How can a small protein hold on to a pair of helices whose exposed face is largely greasy, with charged side chains scattered around its edges? Hydrocarbon must be covered without crowding, and any polar group taken out of water needs a partner. Our target is a gammaproteobacterial protein containing a histidine kinase dimerization/phospho-acceptor domain, and our binder is a 70-residue minibinder with two helices joined by a loop. Every structure and outcome here comes from computation, with nothing measured at the bench.

Target sequence: LMNGWIDITERERLARQLREAMRQADEANRAKSVFLATMSHEIRTPMNAVIGILELVLQRLAPEQRERAALEVACEAAGSLQLLIGDILDVAKIESGHLTLTPERVRLRHVVESVRRMFEGLARQKGLRLVV

Starting binder: MDDLKEIIEEQLLARLYALELLLDVLKFEKKDDKDGDEDGSPELEILIEGFEKIYRILVRFFEFFAEESS

This is the structural model for those sequences.
Amino acid sequence: LMNGWIDITERERLARQLREAMRQADEANRAKSVFLATMSHEIRTPMNAVIGILELVLQRLAPEQRERAALEVACEAAGSLQLLIGDILDVAKIESGHLTLTPERVRLRHVVESVRRMFEGLARQKGLRLVV
Amino acid sequence: MDDLKEIIEEQLLARLYALELLLDVLKFEKKDDKDGDEDGSPELEILIEGFEKIYRILVRFFEFFAEESS
């Protein structure tokens, strides 16, 4: 090893590398936030249209009509997807630091519940049934 | 945090599969209505079109998270 001047140069190089890595991570996080916001807006319009038509059609259908079962499944699927998209956005806002947290932690509780619902959904899909 | 992204990816995949099945059912119901009365056909077509659009957007969501999980 050479003298202490080389150690100082290595610290400066490492600090530069760390600052550059942090800047690139910030850029990547900002791009993620923009993408998720854009996609959420794009999905909202057809989702609202589908839900609106489903509600109108189900209101008119006779209870014994053949199509009712398929449309009720469609309604559940749309609602479930709407909740999932909201949960993903809540988690993304926490990750990016854009979510305004209250000192009383009310909004944090909503995010924690969103995460819990995703974990519960995953456990059910994998067929793992633990006695609760 | 990487576990959470994997969970999101799997949740999106489950929704994609559910949408594929739903679209199959709706398209089958549309064919049966063609042999019967006029009815429900315009609404069913709008629903199929709407869910197909949602499906395509959801694929983009899935691809985004799948890339991040690797």

Each trial edits the working design, the best binder so far, and is judged against it. Edited residues always belong to the binder, and their partners to the target.

Problem. Leucine 26 to glutamate comes with phenylalanine 65 to leucine. Leu26 grazes target Leu71, while Phe65 rests on target Leu36 and Ile88. Is binding impaired?

Solution. Yes, severely, according to the prediction. No reliable pose emerges, so there are no new contacts to inspect. A charge beside a leucine could be costly, as could the loss of the ring, and we cannot separate the two. We keep the starting design.

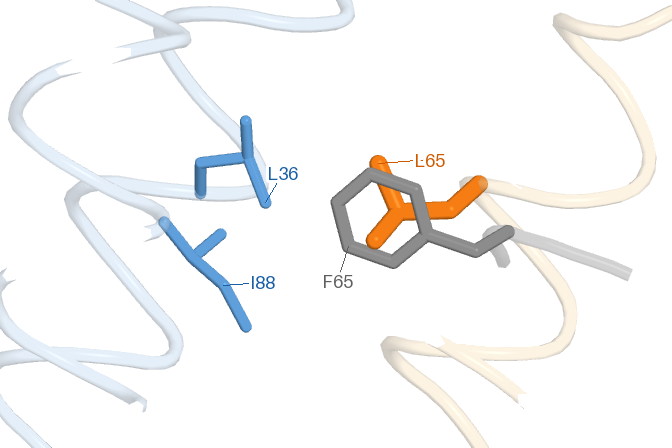
Phenylalanine 65 to leucine near target Leu36 and Ile88, with the old side chain gray, the new one orange and target residues blue. Dashes in these pictures mark polar contacts in a single prediction; the text follows the consensus of the predictions, so the two can differ.

Problem. Glu29 forms a salt bridge with target Arg66 but lies near the like-charged Glu67. Glu43, on the second helix, lies against target Ile53 and Val57. How would you rate glutamate 29 to lysine with glutamate 43 to aspartate?

Solution. Harmful, most likely, and we discard them. The variant cannot be placed with confidence. Lysine may turn the attraction to Arg66 into repulsion, and aspartate offers one less methylene to the hydrophobic pair.

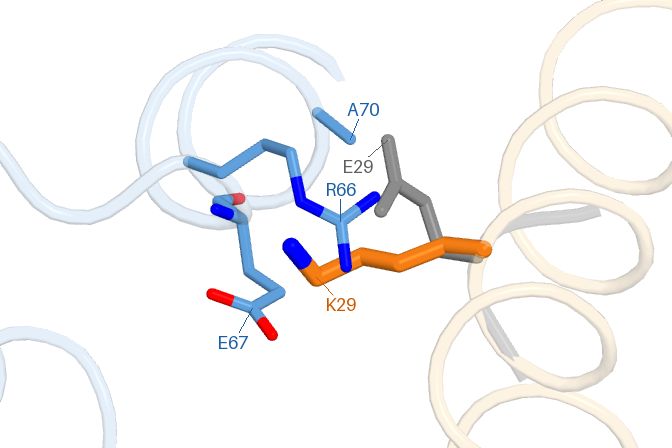
Glutamate 29 to lysine, with target Arg66, Glu67 and Ala70.

Problem. Ile7 touches target Met118 and Phe119, and Leu58 touches target Leu81. With isoleucine 7 to phenylalanine and leucine 58 to phenylalanine, should we expect to keep, gain or lose binding?

Solution. We are likely to lose binding, so neither edit stays. The pose becomes uncertain. Both positions remain hydrophobic, which suggests that at least one lacks room for a rigid ring.

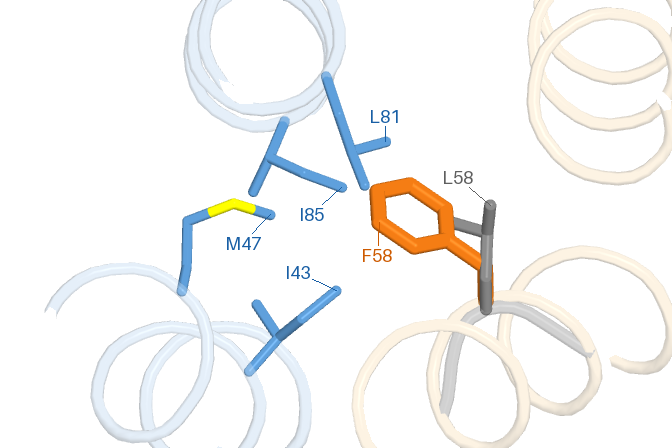
Leucine 58 to phenylalanine, with target Ile43, Met47, Leu81 and Ile85.

Problem. Phe51 covers target Val50 and Ala74, and Phe64 lies against target Lys32, Phe35 and Leu36. Does binding suffer from phenylalanine 51 to glutamate with phenylalanine 64 to isoleucine?

Solution. Yes, the predicted loss is large, and we drop the pair. No dependable complex appears. Burying a carboxylate against valine and alanine is a plausible cause, although isoleucine also gives up a broad aromatic surface.

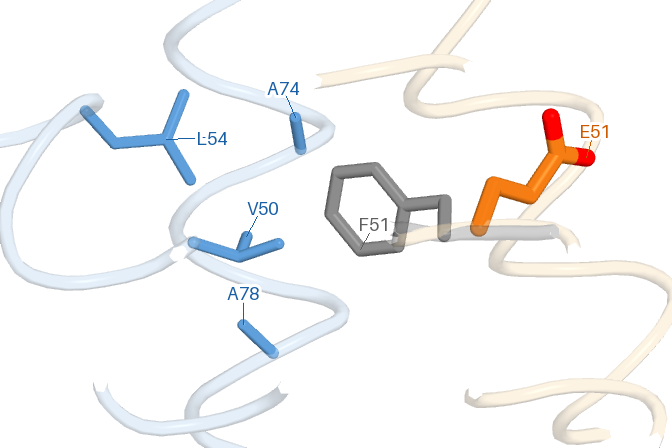
Phenylalanine 51 to glutamate, with target Val50, Leu54, Ala74 and Ala78.

Problem. Rate phenylalanine 65 to tyrosine with glutamate 68 to glutamine. Phe65 sits on target Leu36 and Ile88, and Glu68 makes a salt bridge with target Lys32.

Solution. Probably harmful, so the working design stands. Tyr65 keeps both partners, and Gln68 touches Lys32 without the ion pair. Binder Ile8 gains target Val91, but binder Ala14 leaves target Gln125 and binder Arg60 loses its bridge to target Glu42. The lost ion pairs or a hydroxyl in greasy surroundings may be responsible.

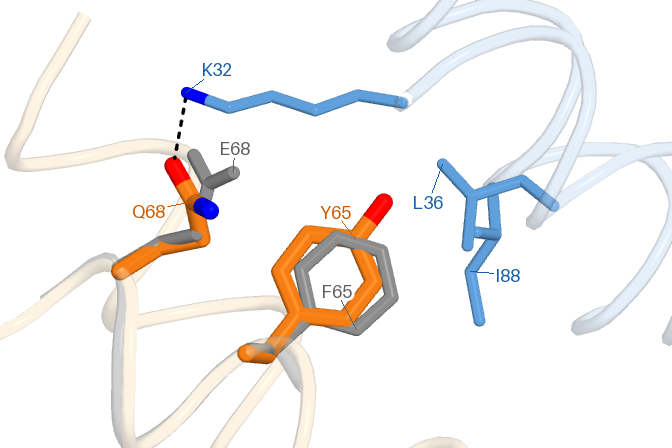
Phenylalanine 65 to tyrosine and glutamate 68 to glutamine, with target Lys32, Leu36 and Ile88.

Problem. Lys5 forms a salt bridge with target Glu95, while Gly40, in the loop, has no lasting partner. Will lysine 5 to aspartate with glycine 40 to leucine keep, gain or lose binding?

Solution. A large gain is predicted, and this becomes the working design. Leu40 settles against target Val57, Leu61 and Glu67, whereas Asp5 only brushes target Lys32. Binder Leu12 picks up target Leu84, and binder Glu68 lets go of Lys32. Covering a new hydrophobic patch seems the likeliest reason, though neither edit is tested alone.

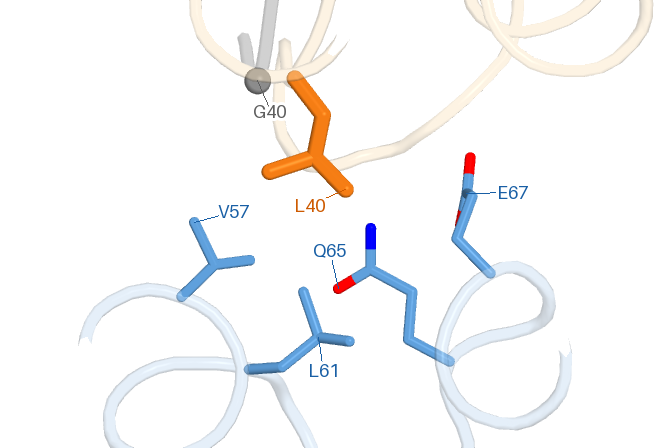
Glycine 40 to leucine, with target Val57, Leu61, Gln65 and Glu67.

Problem. Glu29 bridges to target Arg66 and now also touches Glu67, while Lys53 leans on target Pro46. Is binding impaired by glutamate 29 to aspartate with lysine 53 to glutamate?

Solution. No, it is preserved in the prediction, but without a gain we adopt neither edit. Asp29 still touches Glu67 and loses the bridge, which therefore looks dispensable. Glu53 stays on Pro46, presumably because either side chain can offer methylenes to the ring.

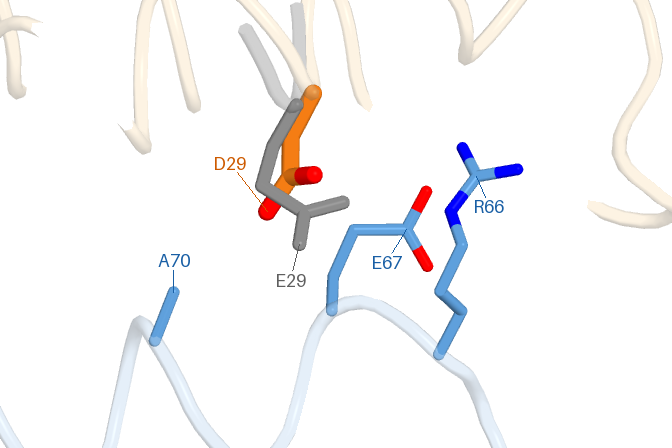
Glutamate 29 to aspartate, with target Arg66, Glu67 and Ala70.

Problem. Leu44 makes glancing contact with target Leu71, and Ile57 nestles against target Met39, Glu42 and Ile43. What is your rating of leucine 44 to proline with isoleucine 57 to leucine?

Solution. Very harmful, most likely, and both are set aside. There is no trustworthy pose. Proline lacks the amide hydrogen used in helical hydrogen bonds and may distort the second helix, though leucine's different branching could also matter.

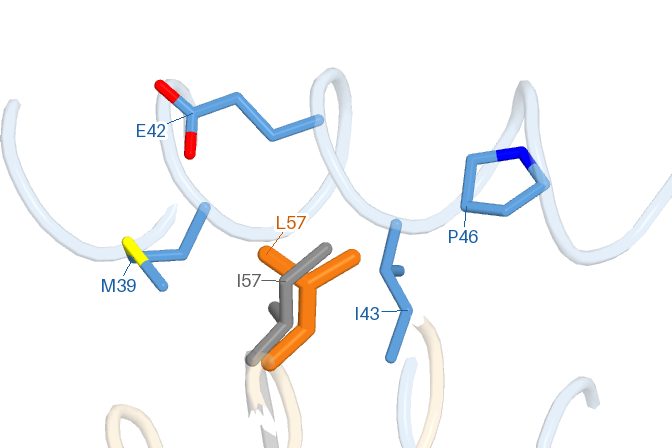
Isoleucine 57 to leucine, with target Met39, Glu42, Ile43 and Pro46.

Problem. Asp32 pairs with the charge of target Arg66, and Phe61 contacts target Leu36, Met39 and Ile85. What should we expect from aspartate 32 to glutamate with phenylalanine 61 to leucine?

Solution. Binding is likely to improve, and both edits enter the working design. Glu32 makes a backbone hydrogen bond with Arg66 in place of the salt bridge, and the binder's Leu61 retains only Met39. These contacts do not explain the gain; perhaps the smaller side chain lets the helix sit more comfortably.

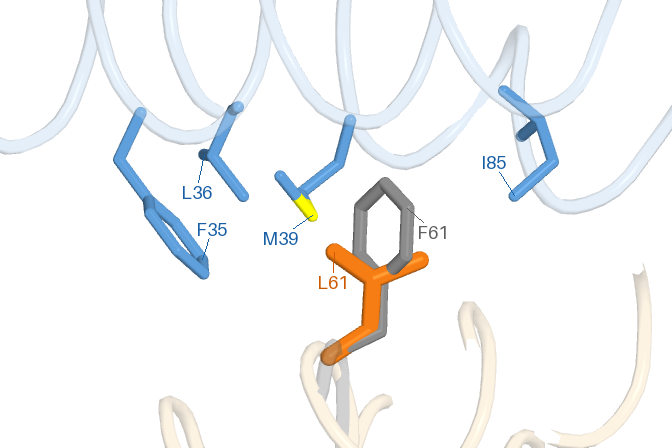
Phenylalanine 61 to leucine, with target Phe35, Leu36, Met39 and Ile85.

Problem. Gln11 lies on target Leu84, and Ala14 now has no consistent partner. Do glutamine 11 to arginine and alanine 14 to glutamine weaken binding?

Solution. No, predicted binding holds level, and the working design is unchanged. Arg11 stays on Leu84, Gln14 hydrogen-bonds to target Gln125, and binder Leu4 gains target Val91. Binder Arg15, however, loses its hydrogen bond to target Ser80, so the changes may cancel.

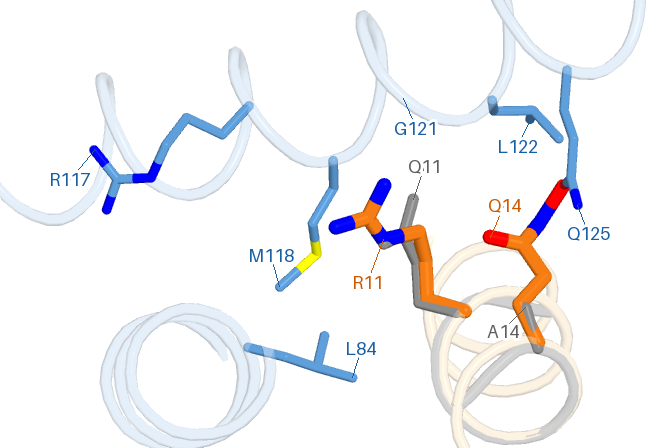
Glutamine 11 to arginine and alanine 14 to glutamine, with target Leu84, Met118, Leu122 and Gln125 among the residues drawn.

Problem. Leu4 skims target Val91 and Glu95, and Phe65 still covers target Leu36 and Ile88. How do you rate leucine 4 to alanine with phenylalanine 65 to serine?

Solution. Most likely harmful, and we leave them behind. Ala4 just reaches Glu95, Ser65 holds nothing steadily, and binder Ile54 slips off target Val50. Since Leu4 contributes little contact, uncovering the two hydrophobic partners of Phe65 is the more plausible cost.

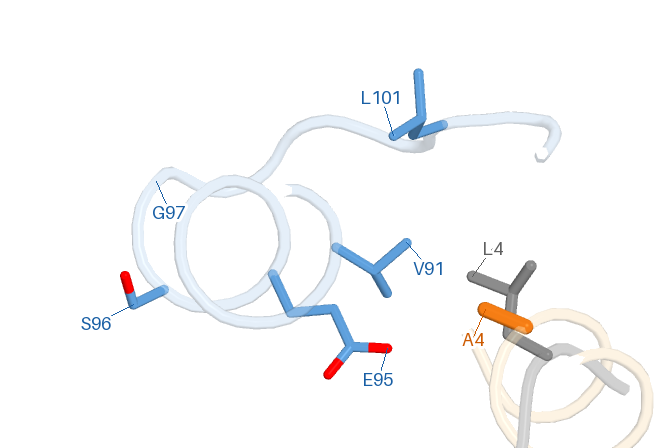
Leucine 4 to alanine, with target Val91, Glu95, Ser96, Gly97 and Leu101.

Problem. Now take leucine 4 to isoleucine with glutamine 11 to arginine. Leu4 is at the fringe of target Val91 and Glu95, and Gln11 is on target Leu84. Is binding kept, gained or lost?

Solution. It is likely to be kept, with no gain to carry forward. Ile4 meets target Val91 and Phe119, while Arg11 adds target Met118 and a salt bridge to Asp87. Binder Arg15 again loses target Ser80, which may offset the additions.

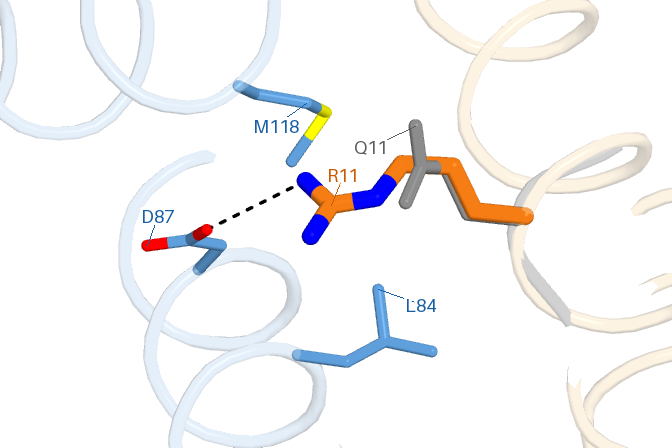
Glutamine 11 to arginine, with target Leu84, Asp87 and Met118.

Problem. Ala14 lacks a regular partner, and Lys53 rests on target Pro46. Is binding hurt when alanine 14 to glutamine is combined with lysine 53 to glutamate?

Solution. No, it is expected to stay much the same, so we keep the working design. Gln14 again hydrogen-bonds to target Gln125, and Glu53 keeps Pro46. A hydrogen bond at an exposed edge may do little more than replace one with water.

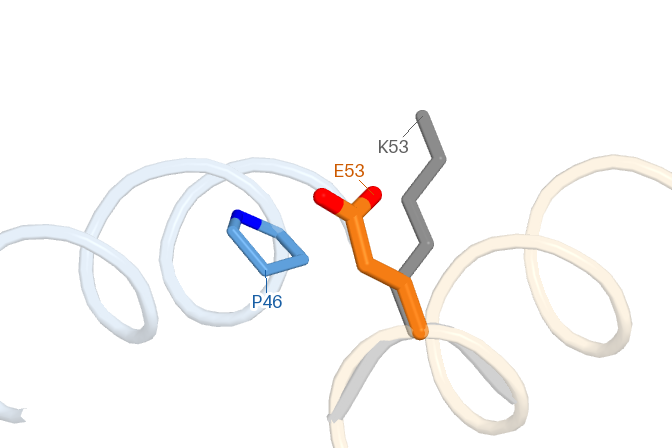
Lysine 53 to glutamate, with target Pro46.

Problem. Asp33, in the loop, bridges to target Arg66 close to Glu67. The binder's Arg60 lies along target Met39 and bridges to Glu42. Rate aspartate 33 to glutamate with arginine 60 to glutamate.

Solution. Neutral, most likely, and neither is adopted. Glu33 reproduces the old interactions, while Glu60 keeps Met39 and gives up the bridge. Even a charge reversal is tolerated, perhaps because water screens this rim.

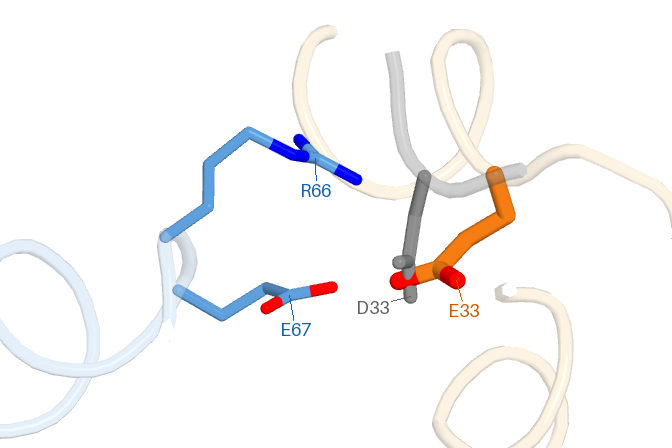
Aspartate 33 to glutamate, with target Arg66 and Glu67.

Problem. Leu40 covers target Val57, Leu61 and Glu67, and Leu47 fits against target Val50, Ile53 and Leu54. Where does binding go with leucine 40 to asparagine and leucine 47 to phenylalanine?

Solution. It is predicted to fall sharply, and we reject the pair. The binder finds no convincing placement. Asparagine would bring a polar amide to a mostly greasy patch, and phenylalanine may overfill the neighboring one. Either could be enough.

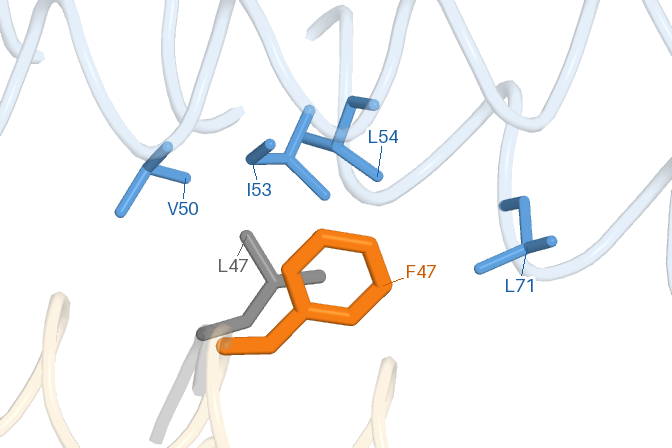
Leucine 47 to phenylalanine, with target Val50, Ile53, Leu54 and Leu71.

Problem. Leu4 lightly touches target Val91 and Glu95, and Leu22 sits on target Ala74. Is binding impaired by leucine 4 to methionine with leucine 22 to phenylalanine?

Solution. Yes, heavily in the prediction, so both go. Met4 lies against Val91 and Glu95, but Phe22 leaves Ala74 and only grazes target Val73. Binder Glu29, Asp33 and Glu43 lose interactions with target Glu67, Arg66 and Ile53, respectively. The ring may be too bulky here, prying that end of the binder away.

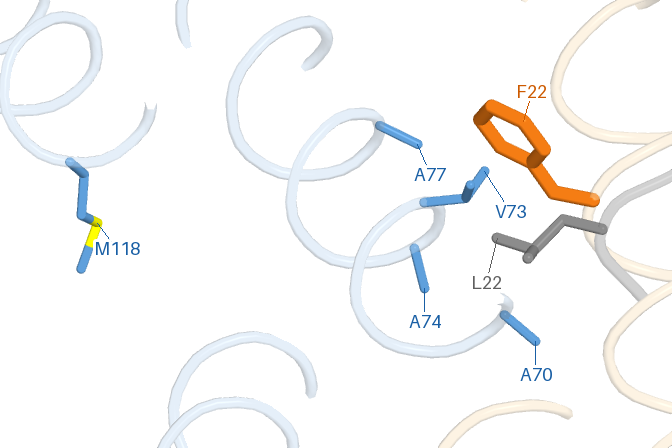
Leucine 22 to phenylalanine, with target Ala70, Val73, Ala74, Ala77 and Met118.

Problem. Ile7 now has no persistent contact, and Glu32 makes a backbone hydrogen bond with target Arg66. How would you judge isoleucine 7 to valine with glutamate 32 to glutamine?

Solution. Probably neutral, leaving the working design as it is. Val7 meets target Met118 and Phe119, while Gln32 keeps only a faint touch on Arg66. The two changes may balance, or both may matter little.

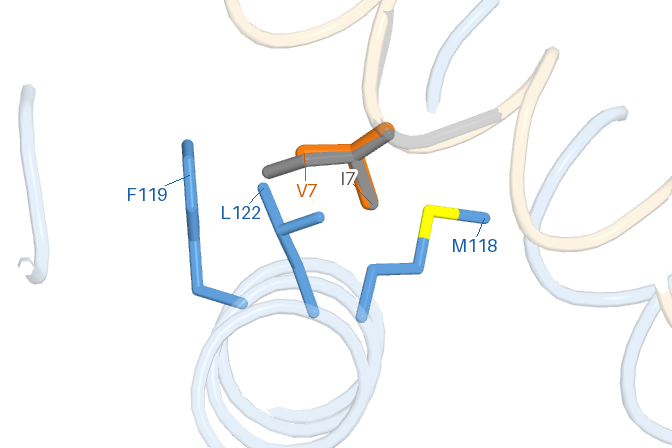
Isoleucine 7 to valine, with target Met118, Phe119 and Leu122.

Problem. Leu4 sits loosely by target Val91 and Glu95, and the binder's Arg60 engages target Met39 and Glu42. With leucine 4 to isoleucine and arginine 60 to lysine, is binding kept, gained or lost?

Solution. Kept, in all likelihood, and again we adopt nothing. Ile4 contacts Val91, and Lys60 stays on Met39 without bridging to Glu42. As with glutamate at this position, the ion pair appears optional.

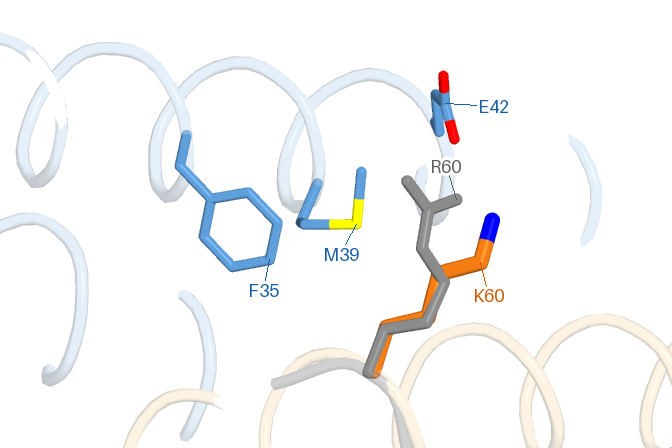
Arginine 60 to lysine, with target Phe35, Met39 and Glu42.

Problem. Ala14 has no stable partner, while Leu47 spans target Val50, Ile53 and Leu54. Does binding suffer from alanine 14 to leucine with leucine 47 to valine?

Solution. Yes, it is predicted to weaken, and we decline both. Leu14 finds no partner either, and Val47 keeps Ile53 and Leu54 but misses Val50. Binder Ile54 also loses Val50, and binder Asp33 its bridge to target Arg66. Valine is probably too short to fill this space.

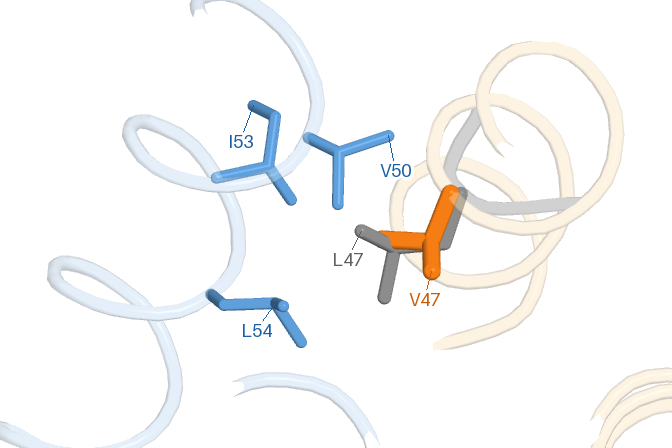
Leucine 47 to valine, with target Val50, Ile53 and Leu54.

The best design overall carries lysine 5 to aspartate, aspartate 32 to glutamate, glycine 40 to leucine and phenylalanine 61 to leucine. Its predicted binding is far better than that of the start, with a confidently modelled interface in which binder Asp5 bridges to target Lys32.

Final binder: MDDLDEIIEEQLLARLYALELLLDVLKFEKKEDKDGDEDLSPELEILIEGFEKIYRILVRLFEFFAEESS

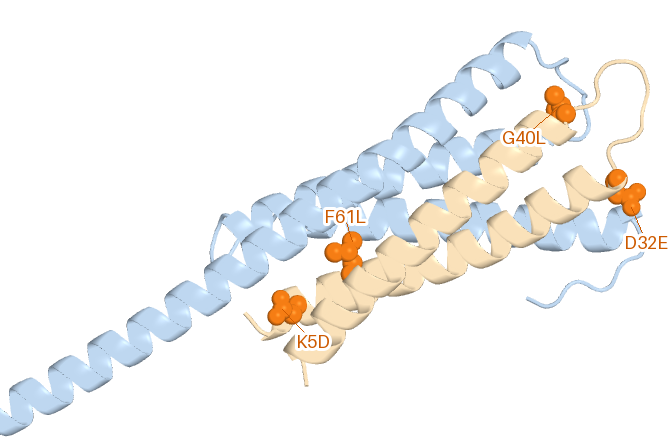
The whole final complex, with the target pale blue, the binder pale orange and side chains that differ from the start as orange spheres.

What, then, does this target want? The predictions favor a continuous hydrophobic face with carefully sized side chains, though paired edits leave individual credit uncertain. On the binder's first helix, Ile8 and Leu12 cover target Ile88, Arg15 lies across Leu81 and Leu84, and Leu22 fits over Ala74. In the loop, Leu40 reaches target Val57 and Leu61. On the second helix, they favor aliphatic residues at 47, 54, 57, 58 and 61 for the target stripe from Met39 to Leu54 and nearby Leu81, with phenylalanines at 51, 64 and 65.

Acidic binder residues at 29, 32 and 33 sit by target Arg66, but single salt bridges seem to count for little, and binder positions 11, 14, 53 and 60 accept polar substitutions. The predictions argue against larger rings at binder positions 22, 47 and 58, smaller side chains at 47 and 65, polar groups at 40 and 51, lysine at 29, and proline in the second helix.